# Minibinder mutations at a glycine- and proline-rich surface of uL11

The binder covers a patch of large ribosomal subunit protein uL11 made up of a proline-rich loop, two short helices and the turn between them. Glycines leave much of the backbone accessible, a methionine offers a central hydrophobic contact, and a lysine and an arginine lie at the edge.

Target sequence: MAKKVIKLVKLQIPAGKANPAPPVGPALGQAGVNIMGFCKEFNARTQDQAGMIIPVEITVFEDRSFTFITKTPPAAVLLKKAAGIESGSGEPNKNKVASVKRDQVKEIAETKMPDLNAADVDAAMRMVEGTARSMGITIED

Starting minibinder, 63 residues: SEERARRLERRMEELNNRYLELYRRRGIKLEDVEMDFDSMTLEEMERSIRVYEQLVRQLEAEQ

The binder meets this surface with two helices and their connecting loop. Each mutant is made from the running best, initially the starting design. All structures and outcomes here are computed predictions, untested by experiment.

## 1. L20M+L55E

Once L20M+L55E is made, the binder is predicted to grip the target more loosely than the starting design does. L20 in helix 1 only grazes target N34, while L55 in helix 2 rests on target G29. The mutant has no reliable placement and is dropped. A charged glutamate may be a poor cover for glycine backbone, though L20M could also contribute.

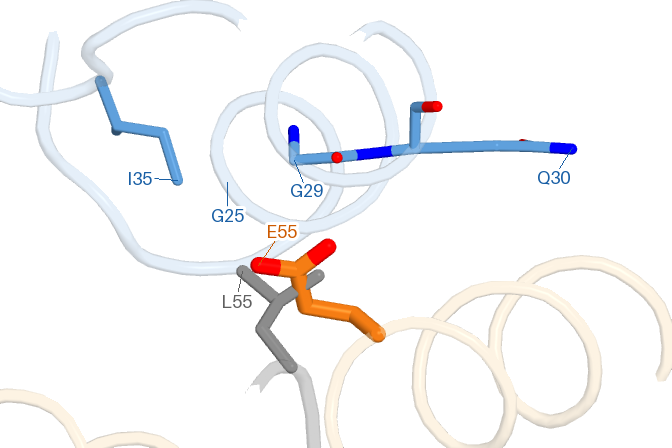
L55E beside target G25, G29, Q30 and I35, with the old side chain gray, the new one orange and target residues blue. In every panel, a dashed line is a polar contact in that particular model; the text counts only contacts that most of the models share.

## 2. N16W+Y23L+L30Q+E31H

Our model estimates that N16W+Y23L+L30Q+E31H diminishes binding. In helix 1, N16 originally touches target M36 and Y23 covers target G32. In the loop, L30 meets target N34 and R64, and the backbone of E31 hydrogen-bonds to that same asparagine. No dependable complex emerges, and the loss cannot be assigned to any one mutation.

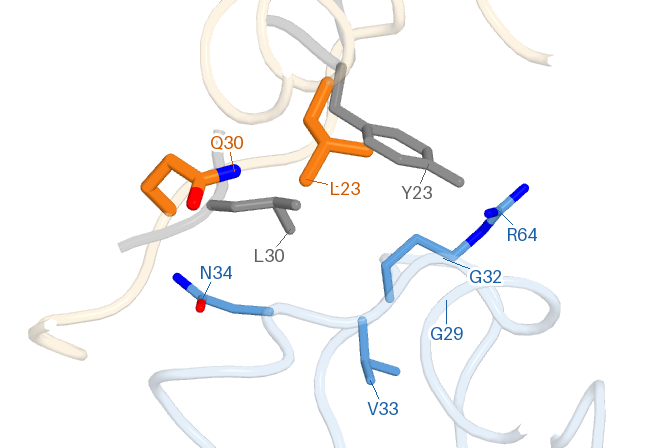
Y23L and L30Q, overlaid on the earlier pose, near target G32, N34 and R64.

## 3. V33A+E44L

Predicted affinity for the V33A+E44L mutant goes down. Binder V33 sits in the loop against target G37 and K40, whereas E44 in helix 2 hardly reaches target N19 and A21. The mutant's position is uncertain, but alanine may be too short to fill the space over the glycine.

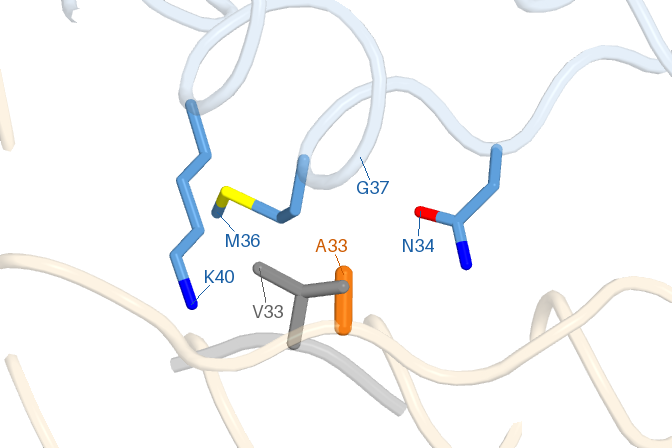
V33A beside target N34, M36, G37 and K40.

## 4. Y19N+L30E+E34A+R47L

In predicted binding, Y19N+L30E+E34A+R47L underperforms the running best, still the starting design. There, Y19 in helix 1 hydrogen-bonds to the backbone of target V33, L30 meets target N34 and R64, loop residue E34 brushes target K40, and R47 in helix 2 leans on target A21. The mutant cannot be placed with confidence. Asparagine probably lacks the reach for tyrosine's hydrogen bond, one of several possible costs.

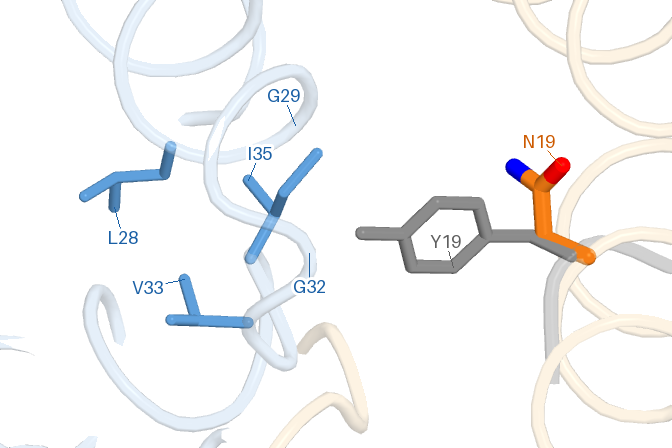
Y19N, overlaid on the earlier pose, near target G29, V33 and I35.

## 5. E13F+N17R

E13F+N17R appears to improve binding in the prediction. Neither helix 1 position holds a steady target contact before or after, so direct contacts do not explain the gain. Binder loop residue F37 newly settles against target M36, which suggests an indirect effect. Both mutations are carried forward.

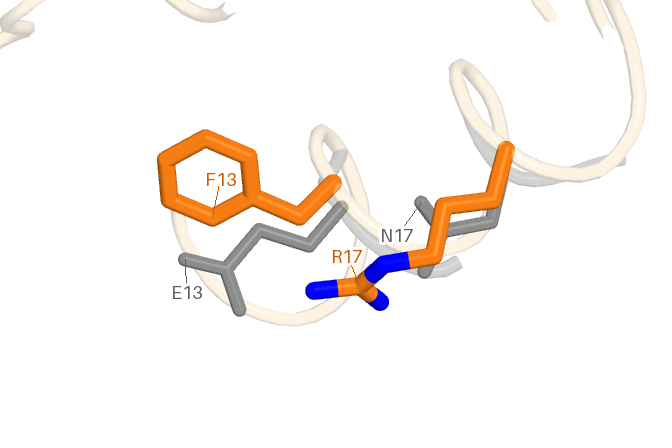
E13F and N17R, with no target residue close enough to draw.

## 6. R4E+Y23W+I28V+L30M

R4E+Y23W+I28V+L30M greatly improves predicted affinity. W23 keeps the tyrosine's contact with target G32 and also reaches target R64, plausibly because a broad indole ring pairs well with arginine. L30 only skims the target in the running best, whereas M30 lies against target V33 and N34. Loop residue V28 touches target R64 as isoleucine does, and position 4 in helix 1 has no steady contact either way. Positions 23 and 30 are plausible contributors, but neither is isolated. All four mutations are kept.

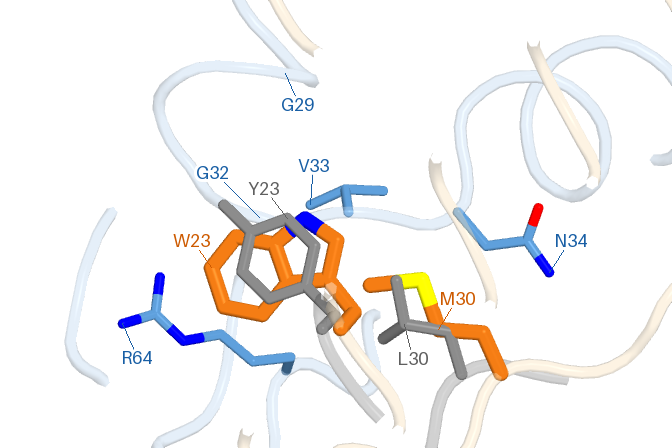
Y23W and L30M beside target G32, V33, N34 and R64.

## 7. N16H+V33I+E34K+R57K

With N16H+V33I+E34K+R57K, the binder is expected to grip far more loosely than the running best. Beforehand, N16 meets target M36, binder V33 fits against target G37 and K40, and E34 grazes that lysine; R57 in helix 2 has no steady partner. No reliable pose results. Isoleucine may crowd a shallow site, and K34 may repel target K40.

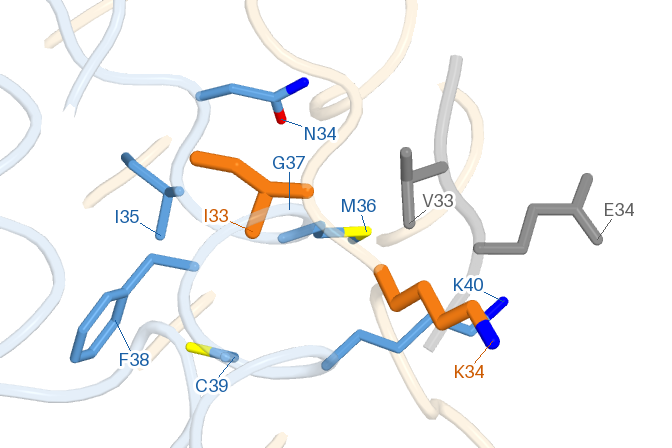
V33I and E34K, overlaid on the earlier pose, near target M36, G37 and K40.

## 8. N16W+L55S

Our model estimates that N16W+L55S sharply diminishes binding. The original residues contact target M36 and G29, respectively, and the mutant has no convincing bound arrangement. Tryptophan may be too bulky beside the methionine, while serine offers little nonpolar surface to cover the glycine.

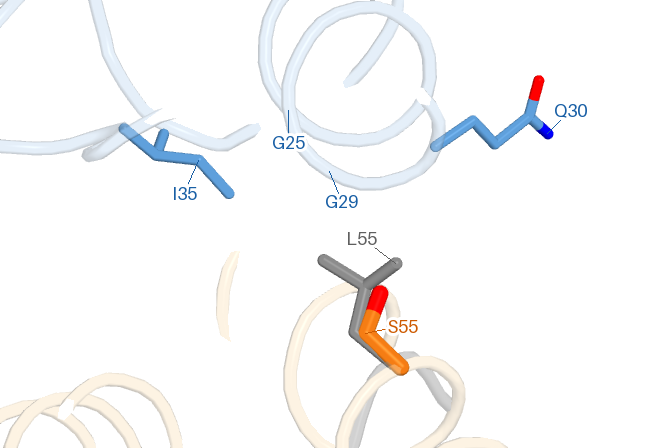
L55S, overlaid on the earlier pose, near target G25, G29 and Q30.

## 9. N16D+E34D

Predicted affinity for the N16D+E34D mutant goes up. D16, similar in size to asparagine, stays against target M36. At position 34, a glancing contact with target K40 becomes a hydrogen bond from the binder's backbone. Binder V33 also gains contact with target M36, while binder M35 loses target P20. A small shift of the loop may explain the gain, although the mutations are not separated. This mutant becomes the running best.

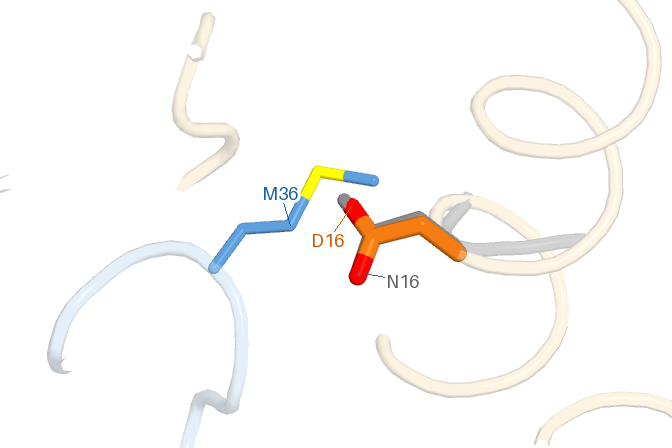
N16D beside target M36.

## 10. Y19D+V33F+F37Y+L55I

The modelled binding of Y19D+V33F+F37Y+L55I falls far short of the running best. In that design, Y19 lies on target G29 and I35 as well as making its hydrogen bond, binder V33 and F37 both touch target M36, and L55 covers target G29. The mutant finds no dependable placement. Losing the tyrosine ring and forcing phenylalanine into valine's space are both plausible causes.

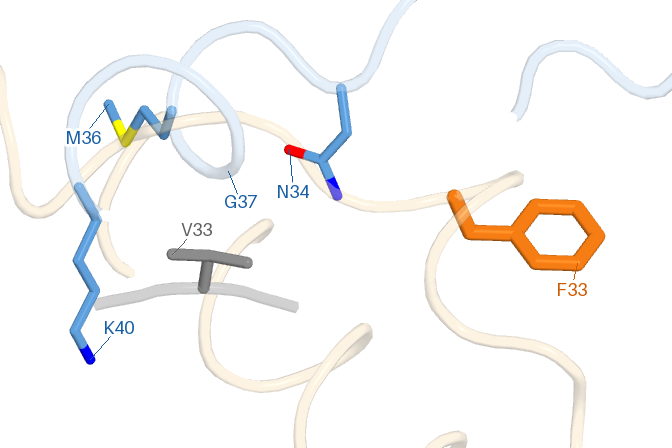
V33F, overlaid on the earlier pose, near target M36, G37 and K40.

## 11. Y19W+S48D

Y19W+S48D appears to impair predicted binding severely. S48 in helix 2 nestles against target P20 and hydrogen-bonds to the backbone of target A21, so both mutations replace a partner of the target's backbone. The new pose is uncertain. Tryptophan lacks tyrosine's hydroxyl, and aspartate cannot normally donate a hydrogen bond as serine can, so both bonds may be lost.

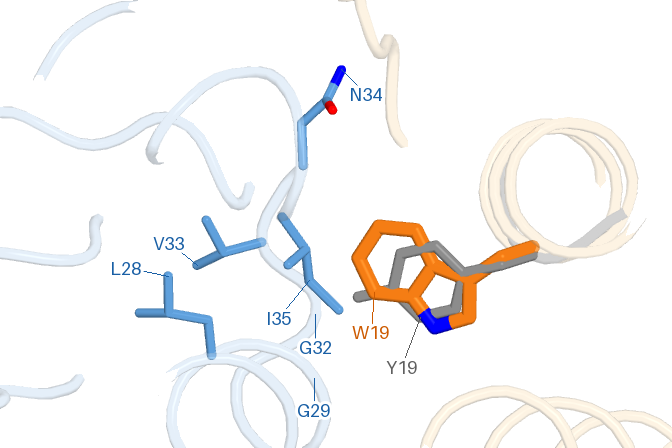
Y19W, overlaid on the earlier pose, near target G29, V33 and I35.

## 12. M30F+E44I

M30F+E44I greatly weakens computed affinity. F30 keeps methionine's contact with target N34 but loses target V33, while I44 presses on target N19, which glutamate only brushes. Binder F13, D16 and V33 all lose target M36, although binder M40 gains target P20 and M36, and binder V51 gains target A21. The interface seems to shift toward helix 2, with the new contacts failing to make up for the old.

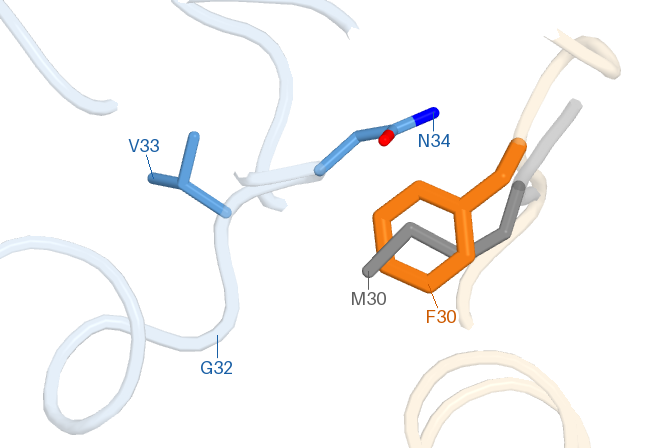
M30F beside target G32, V33 and N34.

## 13. E31R+Y52W

Once E31R+Y52W is made, the predicted grip is much looser than that of the running best. R31 preserves the backbone hydrogen bond to target N34. In helix 2, W52 retains tyrosine's contacts with target P20 and M36 but loses target I35. That modest change hardly explains so large a drop; a poorly fitting ring or added positive charge near the target's basic edge may contribute.

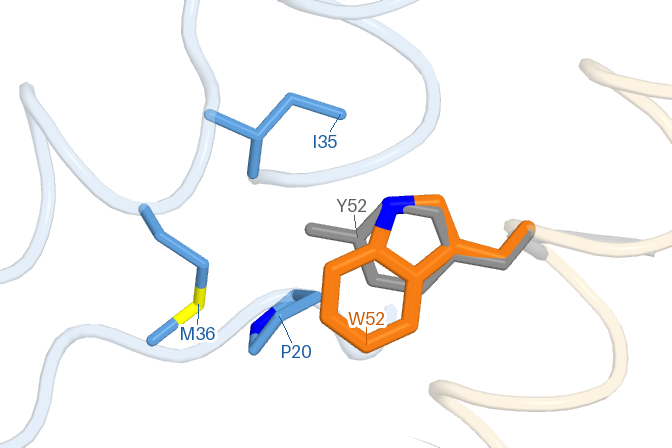
Y52W beside target P20, I35 and M36.

## 14. W23Q+F37V

Our model estimates that W23Q+F37V leaves binding about the same. Where W23 rests on target G32 and R64, Q23 only skims target G29 and G32, and V37 gives up the contact with target M36. Binder R26 comes near the like-charged target R64. A new hydrogen bond from binder Q58 to target Q30 may offset these costs. Neither aromatic ring seems essential here, but the mutant is not carried forward.

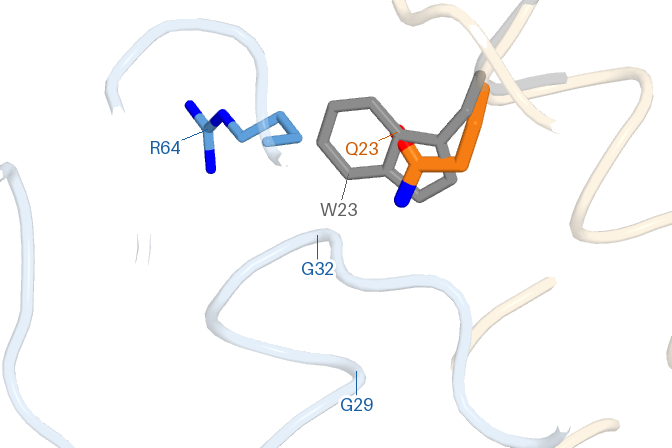
W23Q beside target G29, G32 and R64.

## 15. Y19V+M40Y+S48K+V51N

Predicted affinity for the Y19V+M40Y+S48K+V51N mutant drops steeply. In the running best, loop residue M40 touches target N19, and V51 in helix 2 sits among target P22, G25 and P26. No trustworthy pose remains. Asparagine probably suits those nonpolar proline rings poorly, and the hydrogen-bonding hydroxyls of Y19 and S48 are also gone.

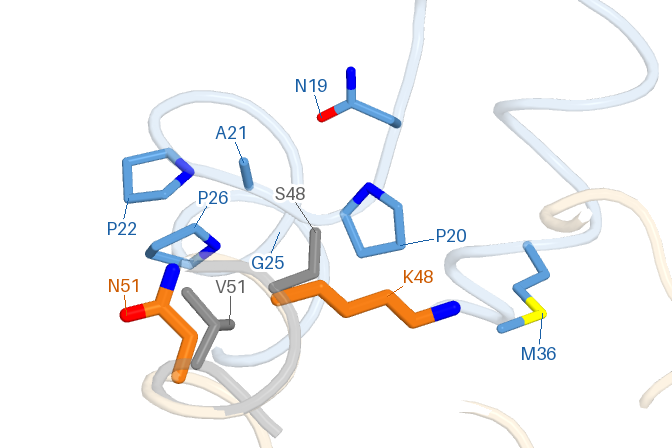
V51N and S48K, overlaid on the earlier pose, near target P20, A21, P22 and P26.

## 16. D34H+E44R+S48E+V51R

In predicted binding, D34H+E44R+S48E+V51R badly underperforms the running best. Before mutation, D34 bonds through its backbone to target K40, E44 is peripheral, and S48 and V51 fit closely against the target's prolines. The mutant's placement is unresolved, but long, charged side chains at 48 and 51 could hold helix 2 off the surface.

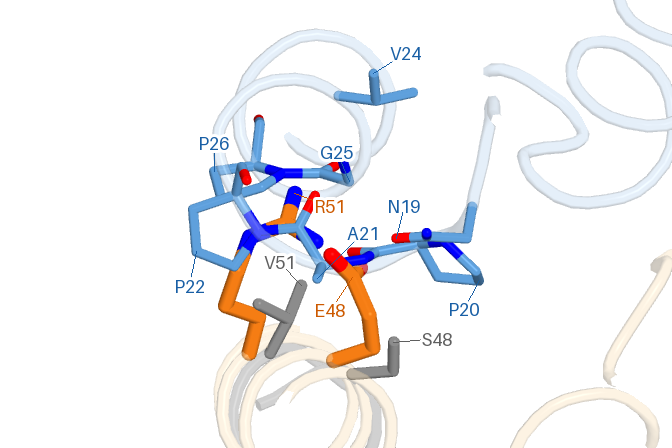
V51R and S48E, overlaid on the earlier pose, near target P20, A21, P22 and P26.

## 17. Y19R+Y52M

Y19R+Y52M appears to impair modelled binding greatly. The two tyrosines reach target I35 from different helices, with Y19 also covering target G29 and Y52 target P20 and M36. The mutant yields no reliable complex. Flexible side chains may be unable to reproduce the rings' flat, rigid packing.

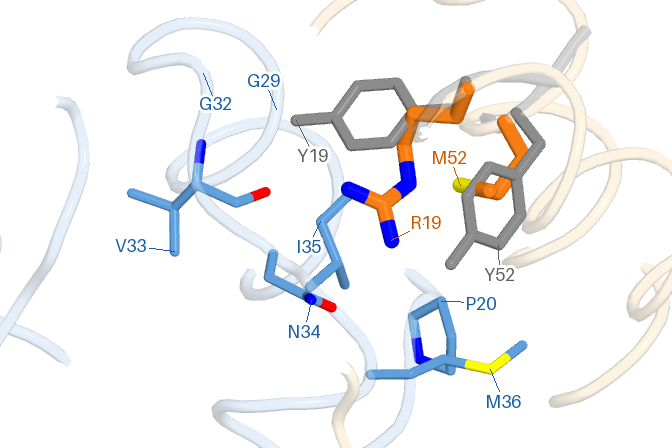
Y19R and Y52M, overlaid on the earlier pose, near target P20, G29, I35 and M36.

## 18. Y19A+V33M+S39A+Y52R

Y19A+V33M+S39A+Y52R strongly weakens predicted affinity. Both tyrosines around target I35 are removed, and a longer methionine replaces the valine over target G37. Loop residue S39 only grazes target G16, so it may matter less. With no dependable pose, the individual effects remain unknown.

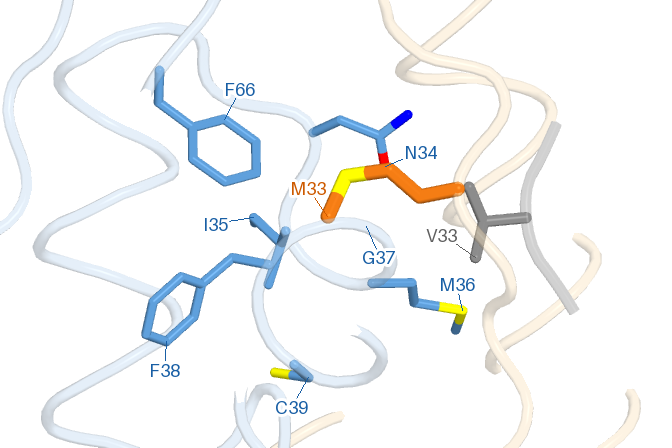
V33M, overlaid on the earlier pose, near target N34, M36 and G37.

## The overall best design

Mutant 9 is the overall best and is predicted to bind far better than the starting design. It carries R4E+E13F+N16D+N17R+Y23W+I28V+L30M+E34D, and its interface is modelled with confidence.

Final sequence: SEEEARRLERRMFELDRRYLELWRRRGVKMEDVDMDFDSMTLEEMERSIRVYEQLVRQLEAEQ

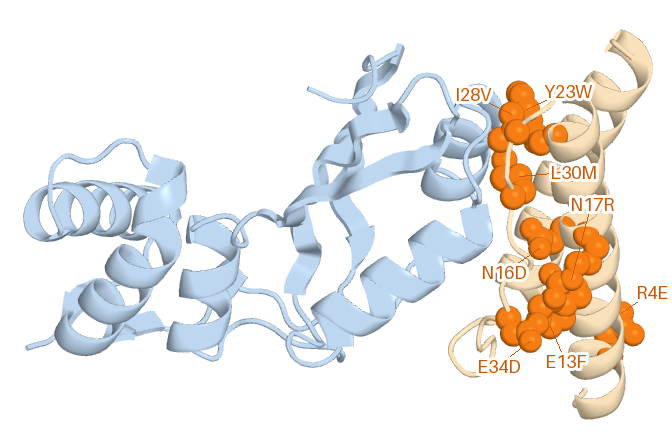
The final complex, with the target pale blue, the binder pale orange and side chains that differ from the start as orange spheres.

## What this target wants from a binder

The predictions favor close packing over the target's glycines and prolines, supported by hydrogen bonds to its backbone. Every mutant combines mutations, so preferences at single positions are inferences.

On the binder's helices, the favored residues are tyrosines at 19 and 52 around target I35, a small hydrogen-bonding serine at 48, a compact nonpolar valine at 51 among the prolines, and leucine at 55 over target G29. In the loop, the predictions favor flexible methionine at 30, valine at 33, and backbone hydrogen bonds from acidic residues 31 and 34 to target N34 and K40. Target M36 is the hub, surrounded by binder F13, D16, V33, M35, F37 and Y52. Binder positions 23 and 37 seem more tolerant of change.

The predictions argue against replacing either tyrosine, placing charged or long side chains at 48 and 51, or making 55 polar. They also disfavor rings at 16 and 30, a change of size at 33, and positive charge at 31 or 34.